# Engineering a nanobody against Arenibacter dihydroorotase

The target is dihydroorotase from Arenibacter, possibly a single domain of it: MKTVLTALYFFLGITLLQASTTTNELDDLEVGSVLMIGSPSANLYEHIEVPRMNFIIKKGGIPNYKTLFQSKVIVSKMEVMPDGSKVVHLKRQNGKRFFNSHSYIKARLKEAIDTEELVRL

The starting nanobody, numbered sequentially along its chain, is: QVQLQESGGGLVQAGGSLRLSCAASGSDLIGARLGWYRQAPGKQRELVAHSKGLRRTTYADSVKGRFTISRDNAKNTVYLQMNSLKPEDTAVYYCNALVRIGDYEPEDYWGQGTQVTVSS

Computed backbone of the complex, before any changes:
């Protein structure tokens, strides 16, 4: 009995330390937070939901995806999905539309931050 | 106007180490793609390493495991740690930054270069 209790205490201590460290990095982000769009993870952004070219053109926009790079953005909405993940709406800090067509774009918050497609300022 | 200034080049014997630094002015480097390129005499300029963020890096095959790119956004500086240097690493090393200013498209900026010479 004493040996089992000792092992349990060590196990619980390690688990609590790891969980505490991970959680703090995303808890500071809220509606109104300012972020910057970084480099895409592949040929295009994987975790920032970039509008398709035909929809940009249909709205009279210019589908130049390079204009996302190093854009300062503001979190305008934060949604919690059924699986617990967060999706954010991003507006340009300067009040202009993305591509002259879209007032906001969406991103999967954790994945975009983890891959540095979104960068904290 | 973005300006990049390299330092830390010099002469070193094979197996030695050097650390290159590149200080940026005229823009901050947050979110920028940073890189090191090199050009040996009679050869084309080639990619050595890119930094696409604090954690995302890529390397030329010839330098993997020997060179490490890093950045310090607070100091507006990018570094190249070069270990286990070989004579084939002899080149002028150039700092590169892909930076967007205002609403214009991103542009590449280049330093003047720093000579690295590795003797046998």
């Amino acid at each position: 009995m004493k040996t089992v209790l000792t092992a349990l205490y060590f196990f619980l201590g390690i688990t609590l330390l790891q969980a505490s460290t991970t959680t703090n990095e995303l808890d500071d982000l809220e509606v109104g937070s300012v972020l910057m769009i970084g480099s895409p993870s592949a040929n295009l952004y994987e975790h920032i939901e970039v509008p398709r070219m035909n929809f940009i053109i249909k709205k009279g926009g210019i589908p130049n995806y390079k204009t996302l790079f190093q854009s300062k953005v503001i979190v305008s909405k934060m949604e919690v999905m059924p699986d617990g993940s967060k999706v954010v709406h991003l507006k340009r800090q300067n009040g202009k539309r993305f591509f002259n067509s879209h007032s906001y774009i969406k991103a999967r918050l954790k994945e975009a931050i983890d891959t540095e497609e979104l960068v904290r300022l | 106007q973005v300006q990049l200034q390299e330092s830390g080049g010099g002469l070193v014997q094979a197996g030695g180490s050097l650390r290159l630094s590149c200080a940026a002015s005229g823009s901050d480097l947050i979110g920028a793609r940073l890189g090191w390129y090199r050009q040996a005499p009679g050869k084309q300029r080639e990619l050595v390493a890119h930094s696409k963020g604090l954690r995302r890096t890529t390397y030329a095959d010839s330098v993997k495991g020997r060179f490490t790119i890093s950045r310090d956004n607070a100091k507006n500086t990018v570094y190249l740690q070069m270990n286990s240097l070989k004579p084939e690493d002899t080149a002028v090393y150039y700092c590169n930054a892909l930076v967007r200013i205002g609403d214009y498209e991103p542009e590449d900026y280049w330093g003047q270069g720093t000579q690295v010479t590795v003797s046998s």

All structures and effects on binding come from a computer model's assessment of the interface, not from measurement.

## The far end of CDR3

Mutant 1 carries the swap E105→D in the nanobody's CDR3 and scores about level with the starting design. Aspartate is one methylene shorter than glutamate, but it keeps the charge and still hydrogen-bonds to target N64, which probably explains the tie. The swap is not kept.

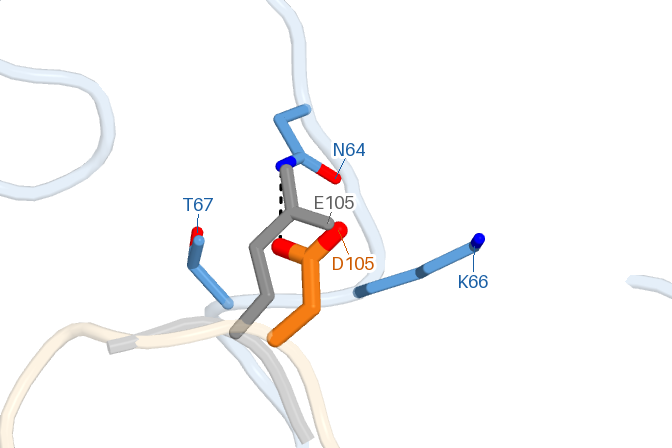
E105→D is shown with the old side chain in gray, the new one in orange and target N64, K66 and T67 in blue. These views use one predicted model apiece and draw its polar contacts as dashes; only those that persist from model to model count as bonds in the text.

Mutant 2 combines E105→D with D108→N, also in CDR3, and is predicted to strengthen binding. The bond to target N64 persists, and binder I30 gains a contact with target M36. Since E105→D alone is neutral, the gain appears to need D108→N. Neither residue at 108 steadily touches the target, so removing that charge may act indirectly. Both swaps are carried forward.

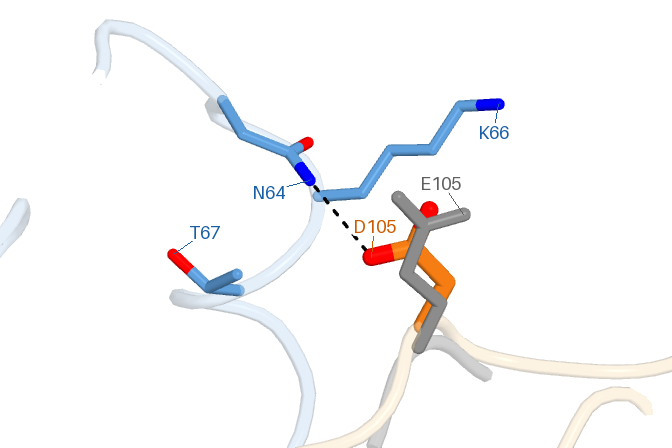
E105→D is shown beside target N64, K66 and T67.

## CDR1 and its neighbouring loops

Mutant 3 makes the CDR1 swap I30→G and is a far poorer predicted binder than the best design so far. Binder I30 rests against target M36 while its backbone hydrogen-bonds to target Q70. With glycine, the model cannot place the nanobody reliably. Losing the side chain probably removes a hydrophobic anchor and loosens the loop, and I30 stays.

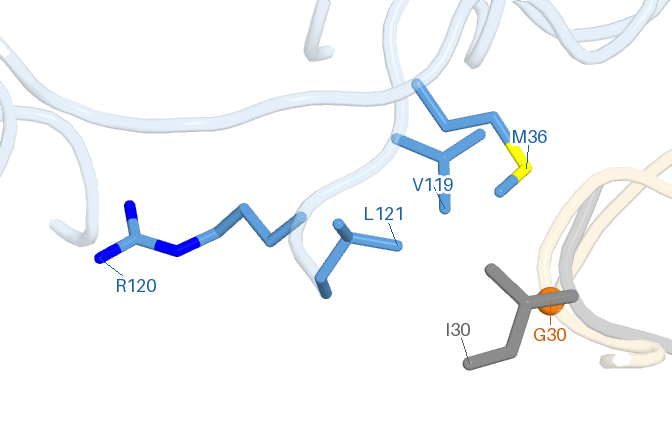
I30→G is shown with target M36, V119, R120 and L121.

In mutant 4, D28→N in CDR1 accompanies Y104→G in CDR3, and the modelled interface improves. Binder D28 grazes target Q70, and N28 grazes M36 as well, while position 104 has no steady contact in either form. Elsewhere, binder I30 gains target L121, and binder R33 hydrogen-bonds to target S39 and leans on F69, although binder R56 loses its packing against target T115. This suggests that the loops settle differently. Both swaps are kept.

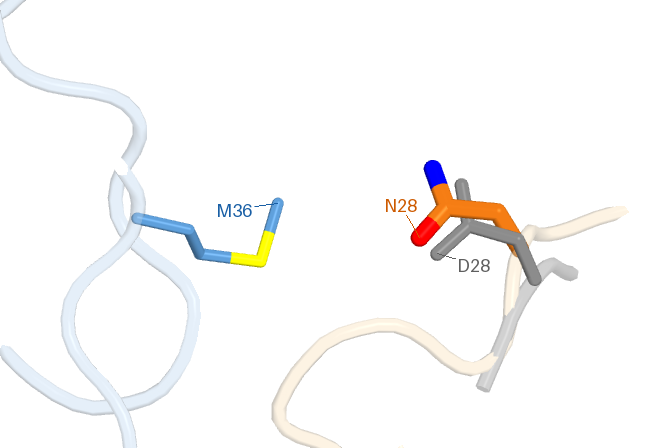
D28→N is shown near target M36.

Mutant 5 pairs G31→P in CDR1 with L54→F in CDR2 and scores far below the best design so far. Beforehand, binder G31 lies lightly against target G38, S39, F69, Q70 and V119, and the backbone of binder L54 bonds to target E116. The mutant has no dependable binding geometry and is dropped. Proline may distort a close-fitting turn, but the bulkier phenylalanine could also be responsible.

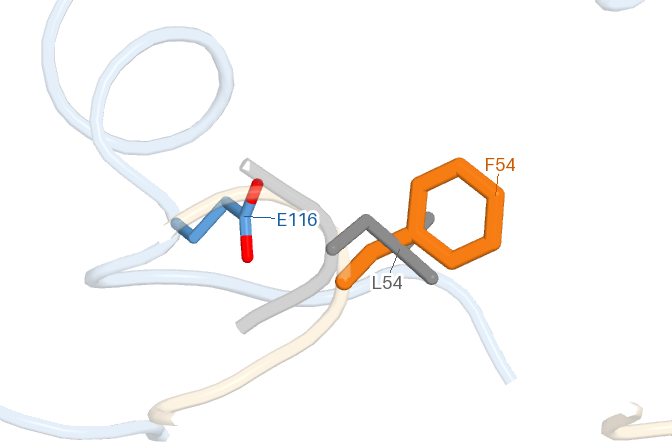
L54→F is shown near target E116, with the mutant laid onto the earlier design's pose.

Mutant 6 reverses two earlier swaps, through N28→D and D105→E, and predicted binding is essentially unchanged. Binder D28 makes a backbone hydrogen bond to target Q70 and binder E105 keeps the bond to target N64, while binder R33 loses its contacts. By inference, G104 and N108 matter more to the earlier gains than their partners do. N28 and D105 remain.

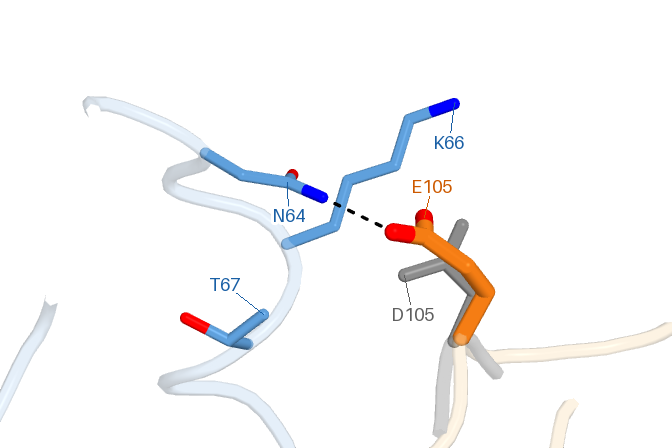
D105→E is shown with target N64, K66 and T67.

Mutant 7, L29→W in CDR1, is expected to hurt binding. Either residue only brushes target Q70, so the large ring adds little. Binder R56 gains packing against target S39, but binder I30 parts from target M36, and binder R33 from target S39 and F69. Because mutant 6 tolerates the R33 losses, the M36 contact is the likelier cost. L29 is retained.

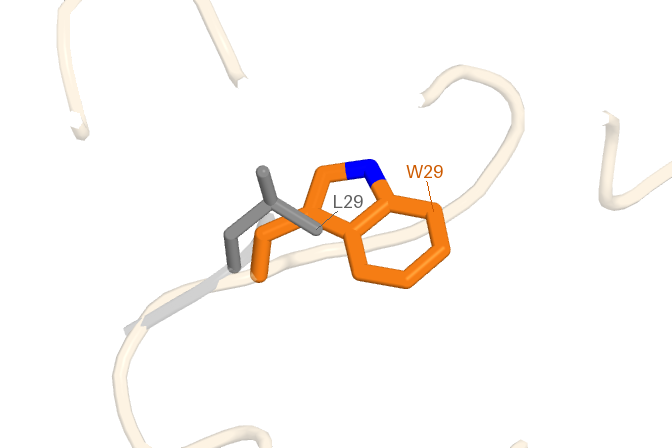
L29→W is shown with no target residue close enough to be drawn.

With N28→D and I30→L in CDR1, mutant 8 is a poorer predicted binder. Leucine keeps the backbone bond to target Q70 and the contacts with V119 and L121, but misses M36, and binder R33 again disengages. N28→D is tolerated in mutant 6, so suspicion falls on I30→L: isoleucine branches closer to the backbone and may fit this hydrophobic patch better. Neither swap is kept.

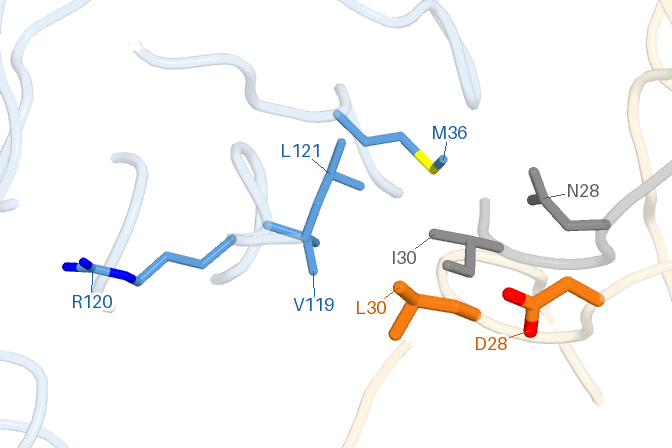
I30→L and N28→D are shown with target M36, V119, R120 and L121.

Mutant 9 reverses a CDR1 charge with R33→E, and the modelled interface improves greatly. Like arginine, glutamate hydrogen-bonds to target S39 and lies against F69, and it also fits closely against S39. Meanwhile, binder R55 loses its salt bridge to target E116. These small changes hardly explain so large a gain. One possibility is that an acid relieves repulsion on a binder face that already carries K52, R56 and R100. This mutant becomes the best design so far.

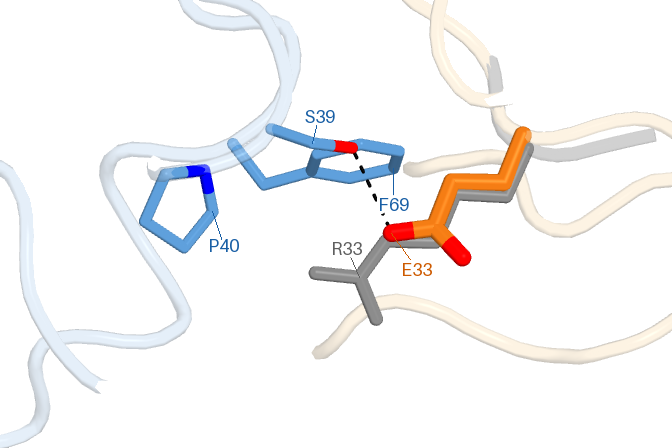
R33→E is shown with target S39, P40 and F69.

## The middle of CDR3

Mutant 10 introduces D103→Y and P106→T, which together are predicted to weaken binding severely. Binder D103 forms salt bridges with target R92 and K96, and binder P106 sits against target K66 and F69. After the swaps, no trustworthy complex emerges. Tyrosine cannot supply the charge and threonine lacks proline's rigid ring, so either could be the cause. Both are discarded.

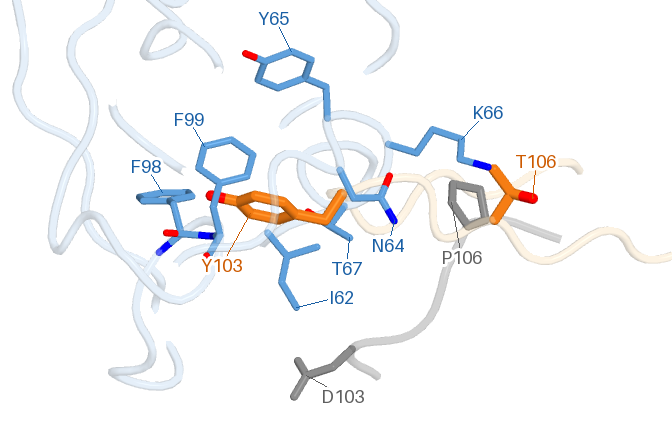
D103→Y and P106→T are laid onto the earlier design's pose, near target residues including N64, K66 and T67.

## CDR2 and adjoining CDR1 positions

Mutant 11, with L54→V and R55→Y in CDR2, scores on a par with the best design so far. Both positions keep their backbone hydrogen bonds to target E116, which require no particular side chain. Tyrosine gives up arginine's bonds to the backbone of target I113 and D114 but still lies against E116, suggesting that those bonds are dispensable. The swaps are not adopted.

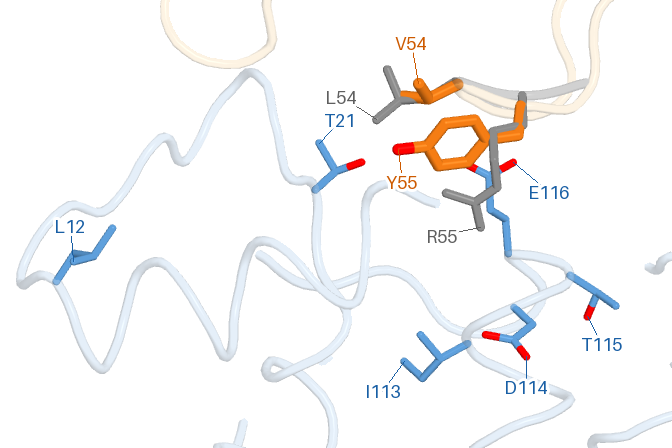
L54→V and R55→Y are shown with target residues including I113, D114, T115 and E116.

In mutant 12, CDR2 takes K52→R and R55→M, and the modelled interface deteriorates. Binder R52 keeps lysine's contact with target S39 and adds a bond to the P40 backbone. Binder M55 retains only its backbone bond to target E116. Unlike tyrosine, it loses the packing there, a plausible cause, although R52 cannot be cleared. Neither swap goes forward.

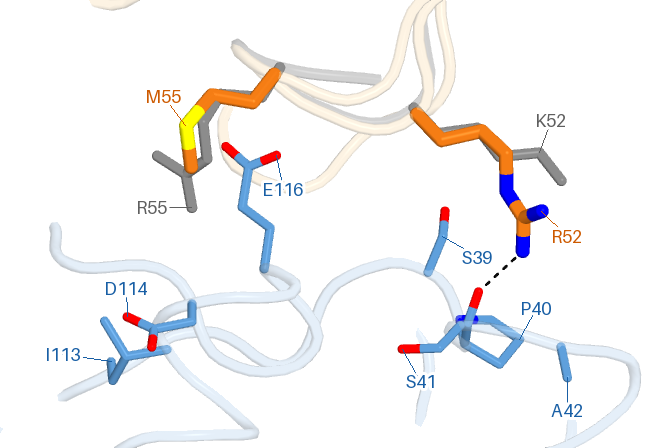
K52→R and R55→M are shown with target residues including S39, P40, D114 and E116.

Mutant 13 enlarges two residues, through I30→F in CDR1 and G53→M in CDR2, and is a much poorer predicted binder. Binder F30 keeps isoleucine's partners. Where binder G53 only skims target E116, methionine presses against target G38, S39, E116 and V119. Binder R55 regains its salt bridge, but binder N28 loses a backbone bond to target Q70, and binder E33 its packing against target S39. Added bulk may shift the loops out of position even as it creates contacts. The pair is rejected.

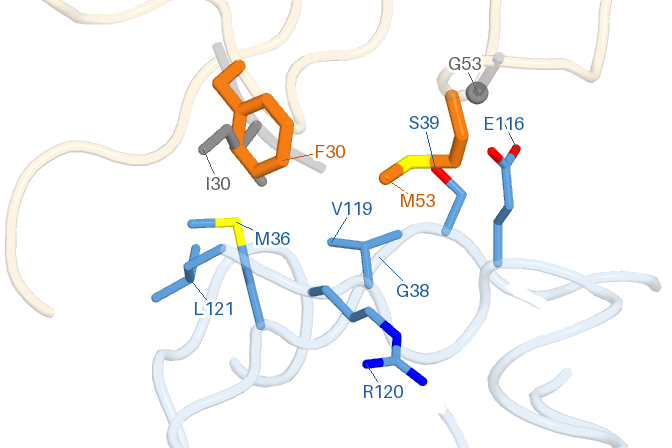
I30→F and G53→M are shown with target residues including M36, S39, E116, V119 and L121.

Mutant 14 combines L54→E with R55→Y and is expected neither to help nor to hurt. Both backbone bonds to target E116 survive, and binder Y55 behaves as in mutant 11. Binder E54 brings a negative charge close to target E116 without evident cost, supporting the view that this position works mainly through its backbone. L54 and R55 stay.

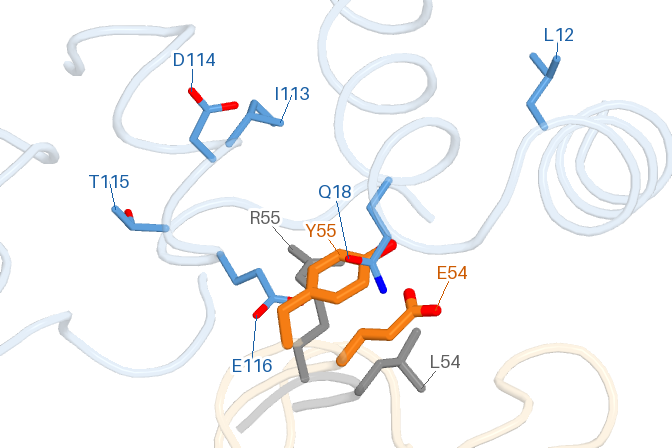
L54→E and R55→Y are shown with target residues including I113, D114, T115 and E116.

For mutant 15, K52→N and R56→Y in CDR2, predicted binding weakens sharply. Both original side chains contact target S39, and binder R56 also hydrogen-bonds to the backbone of target S39 and P40. The mutant finds no convincing placement and is set aside. Long, basic side chains may suit the backbone carbonyls of this target loop, though the two swaps cannot be separated.

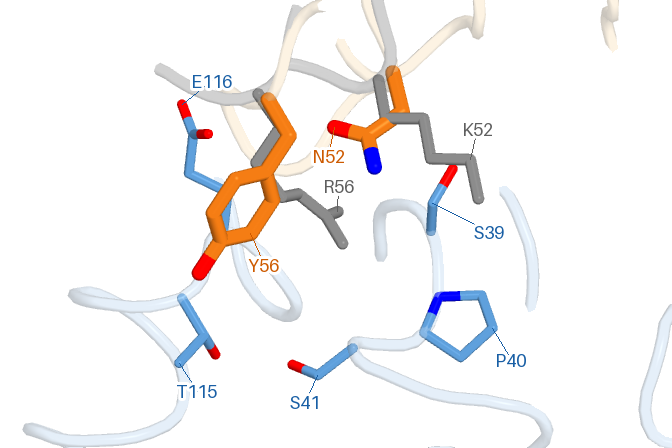
K52→N and R56→Y are laid onto the earlier design's pose beside target S39, P40, S41, T115 and E116.

Mutant 16 joins A32→L in CDR1 to R55→E in CDR2 and scores far below the best design so far. Binder A32 has only glancing contact with target F69 and Q70, while binder R55 engages target I113, D114 and E116. The mutant's position is too uncertain to assign contacts. Leucine may be too large, or glutamate may be repelled by the two target acids. Neither is kept.

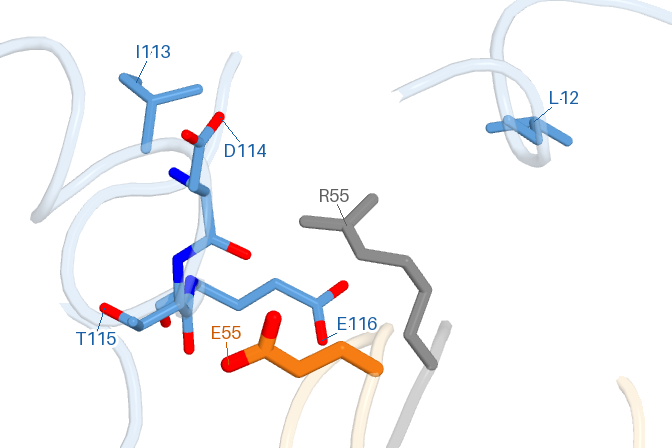
R55→E is laid onto the earlier design's pose near target residues including I113, D114 and E116.

## CDR3 and CDR1 along target N64 to Q70

Mutant 17 carries D105→E and P106→G in CDR3 and is expected to hurt binding badly. Binder D105 bonds to target N64 and forms a salt bridge with K66, while binder P106 rests on target K66 and F69. The model settles on no reliable complex for the mutant, which is discarded. Glutamate at 105 is tolerated in earlier designs, so losing proline's packing and rigidity is the likelier cause.

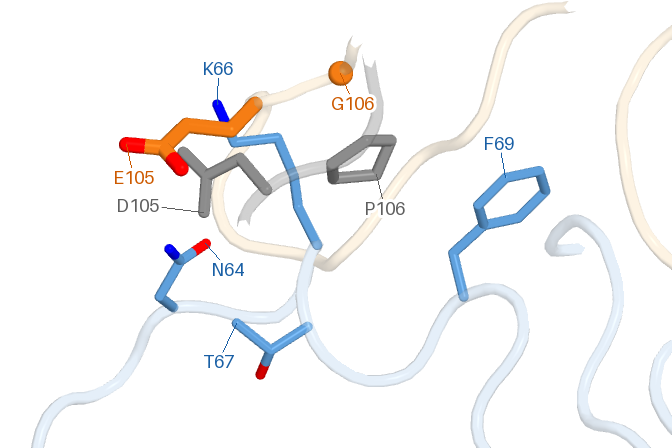
D105→E and P106→G are laid onto the earlier design's pose with target N64, K66, T67 and F69.

Mutant 18, L29→Y in CDR1, leaves predicted binding about the same. Tyrosine, like leucine, scarcely reaches target Q70. An aromatic ring is thus acceptable here, and tryptophan's penalty may reflect its greater size or the earlier design around it. The swap is not adopted.

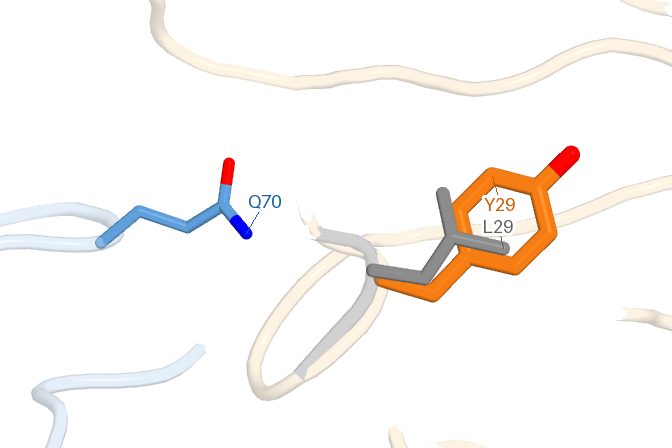
L29→Y is shown beside target Q70.

## The whole interface

The best design overall is mutant 9, which carries D28→N, R33→E, Y104→G, E105→D and D108→N. It is a far better predicted binder than the starting design, and its interface is modelled with confidence.

Its sequence is: QVQLQESGGGLVQAGGSLRLSCAASGSNLIGAELGWYRQAPGKQRELVAHSKGLRRTTYADSVKGRFTISRDNAKNTVYLQMNSLKPEDTAVYYCNALVRIGDGDPENYWGQGTQVTVSS

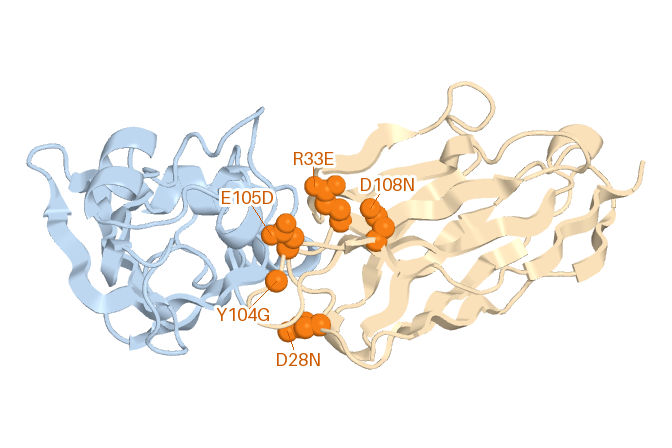
The final complex is shown with the target in pale blue, the binder in pale orange and the side chains that differ from the start as orange spheres.

In CDR1, the predictions favor isoleucine at binder position 30, against target M36, V119 and L121, and glutamate at 33, against target S39 and F69. Single swaps support both choices.

In CDR2, where the evidence comes from paired swaps, they favor keeping K52 and R56 beside target S39 and P40. Binder positions 54 and 55 hold target E116 through their backbones. Position 54 accepts leucine, valine or glutamate, while 55 appears to need a side chain that lies against E116, as arginine and tyrosine do.

In CDR3, they favor aspartate at 103 facing target R92 and K96, either acid at 105 by target N64, and proline at 106 against target K66 and F69. Binder G104 and N108 seem to help indirectly. Binder L98 and R100 also contact target F69, but neither is varied.

The predictions disfavor glycine and probably leucine at binder position 30, and tryptophan at 29. Paired swaps also counsel against enlarging the small binder residues G31, A32 and G53, placing an acid at 55, or replacing P106.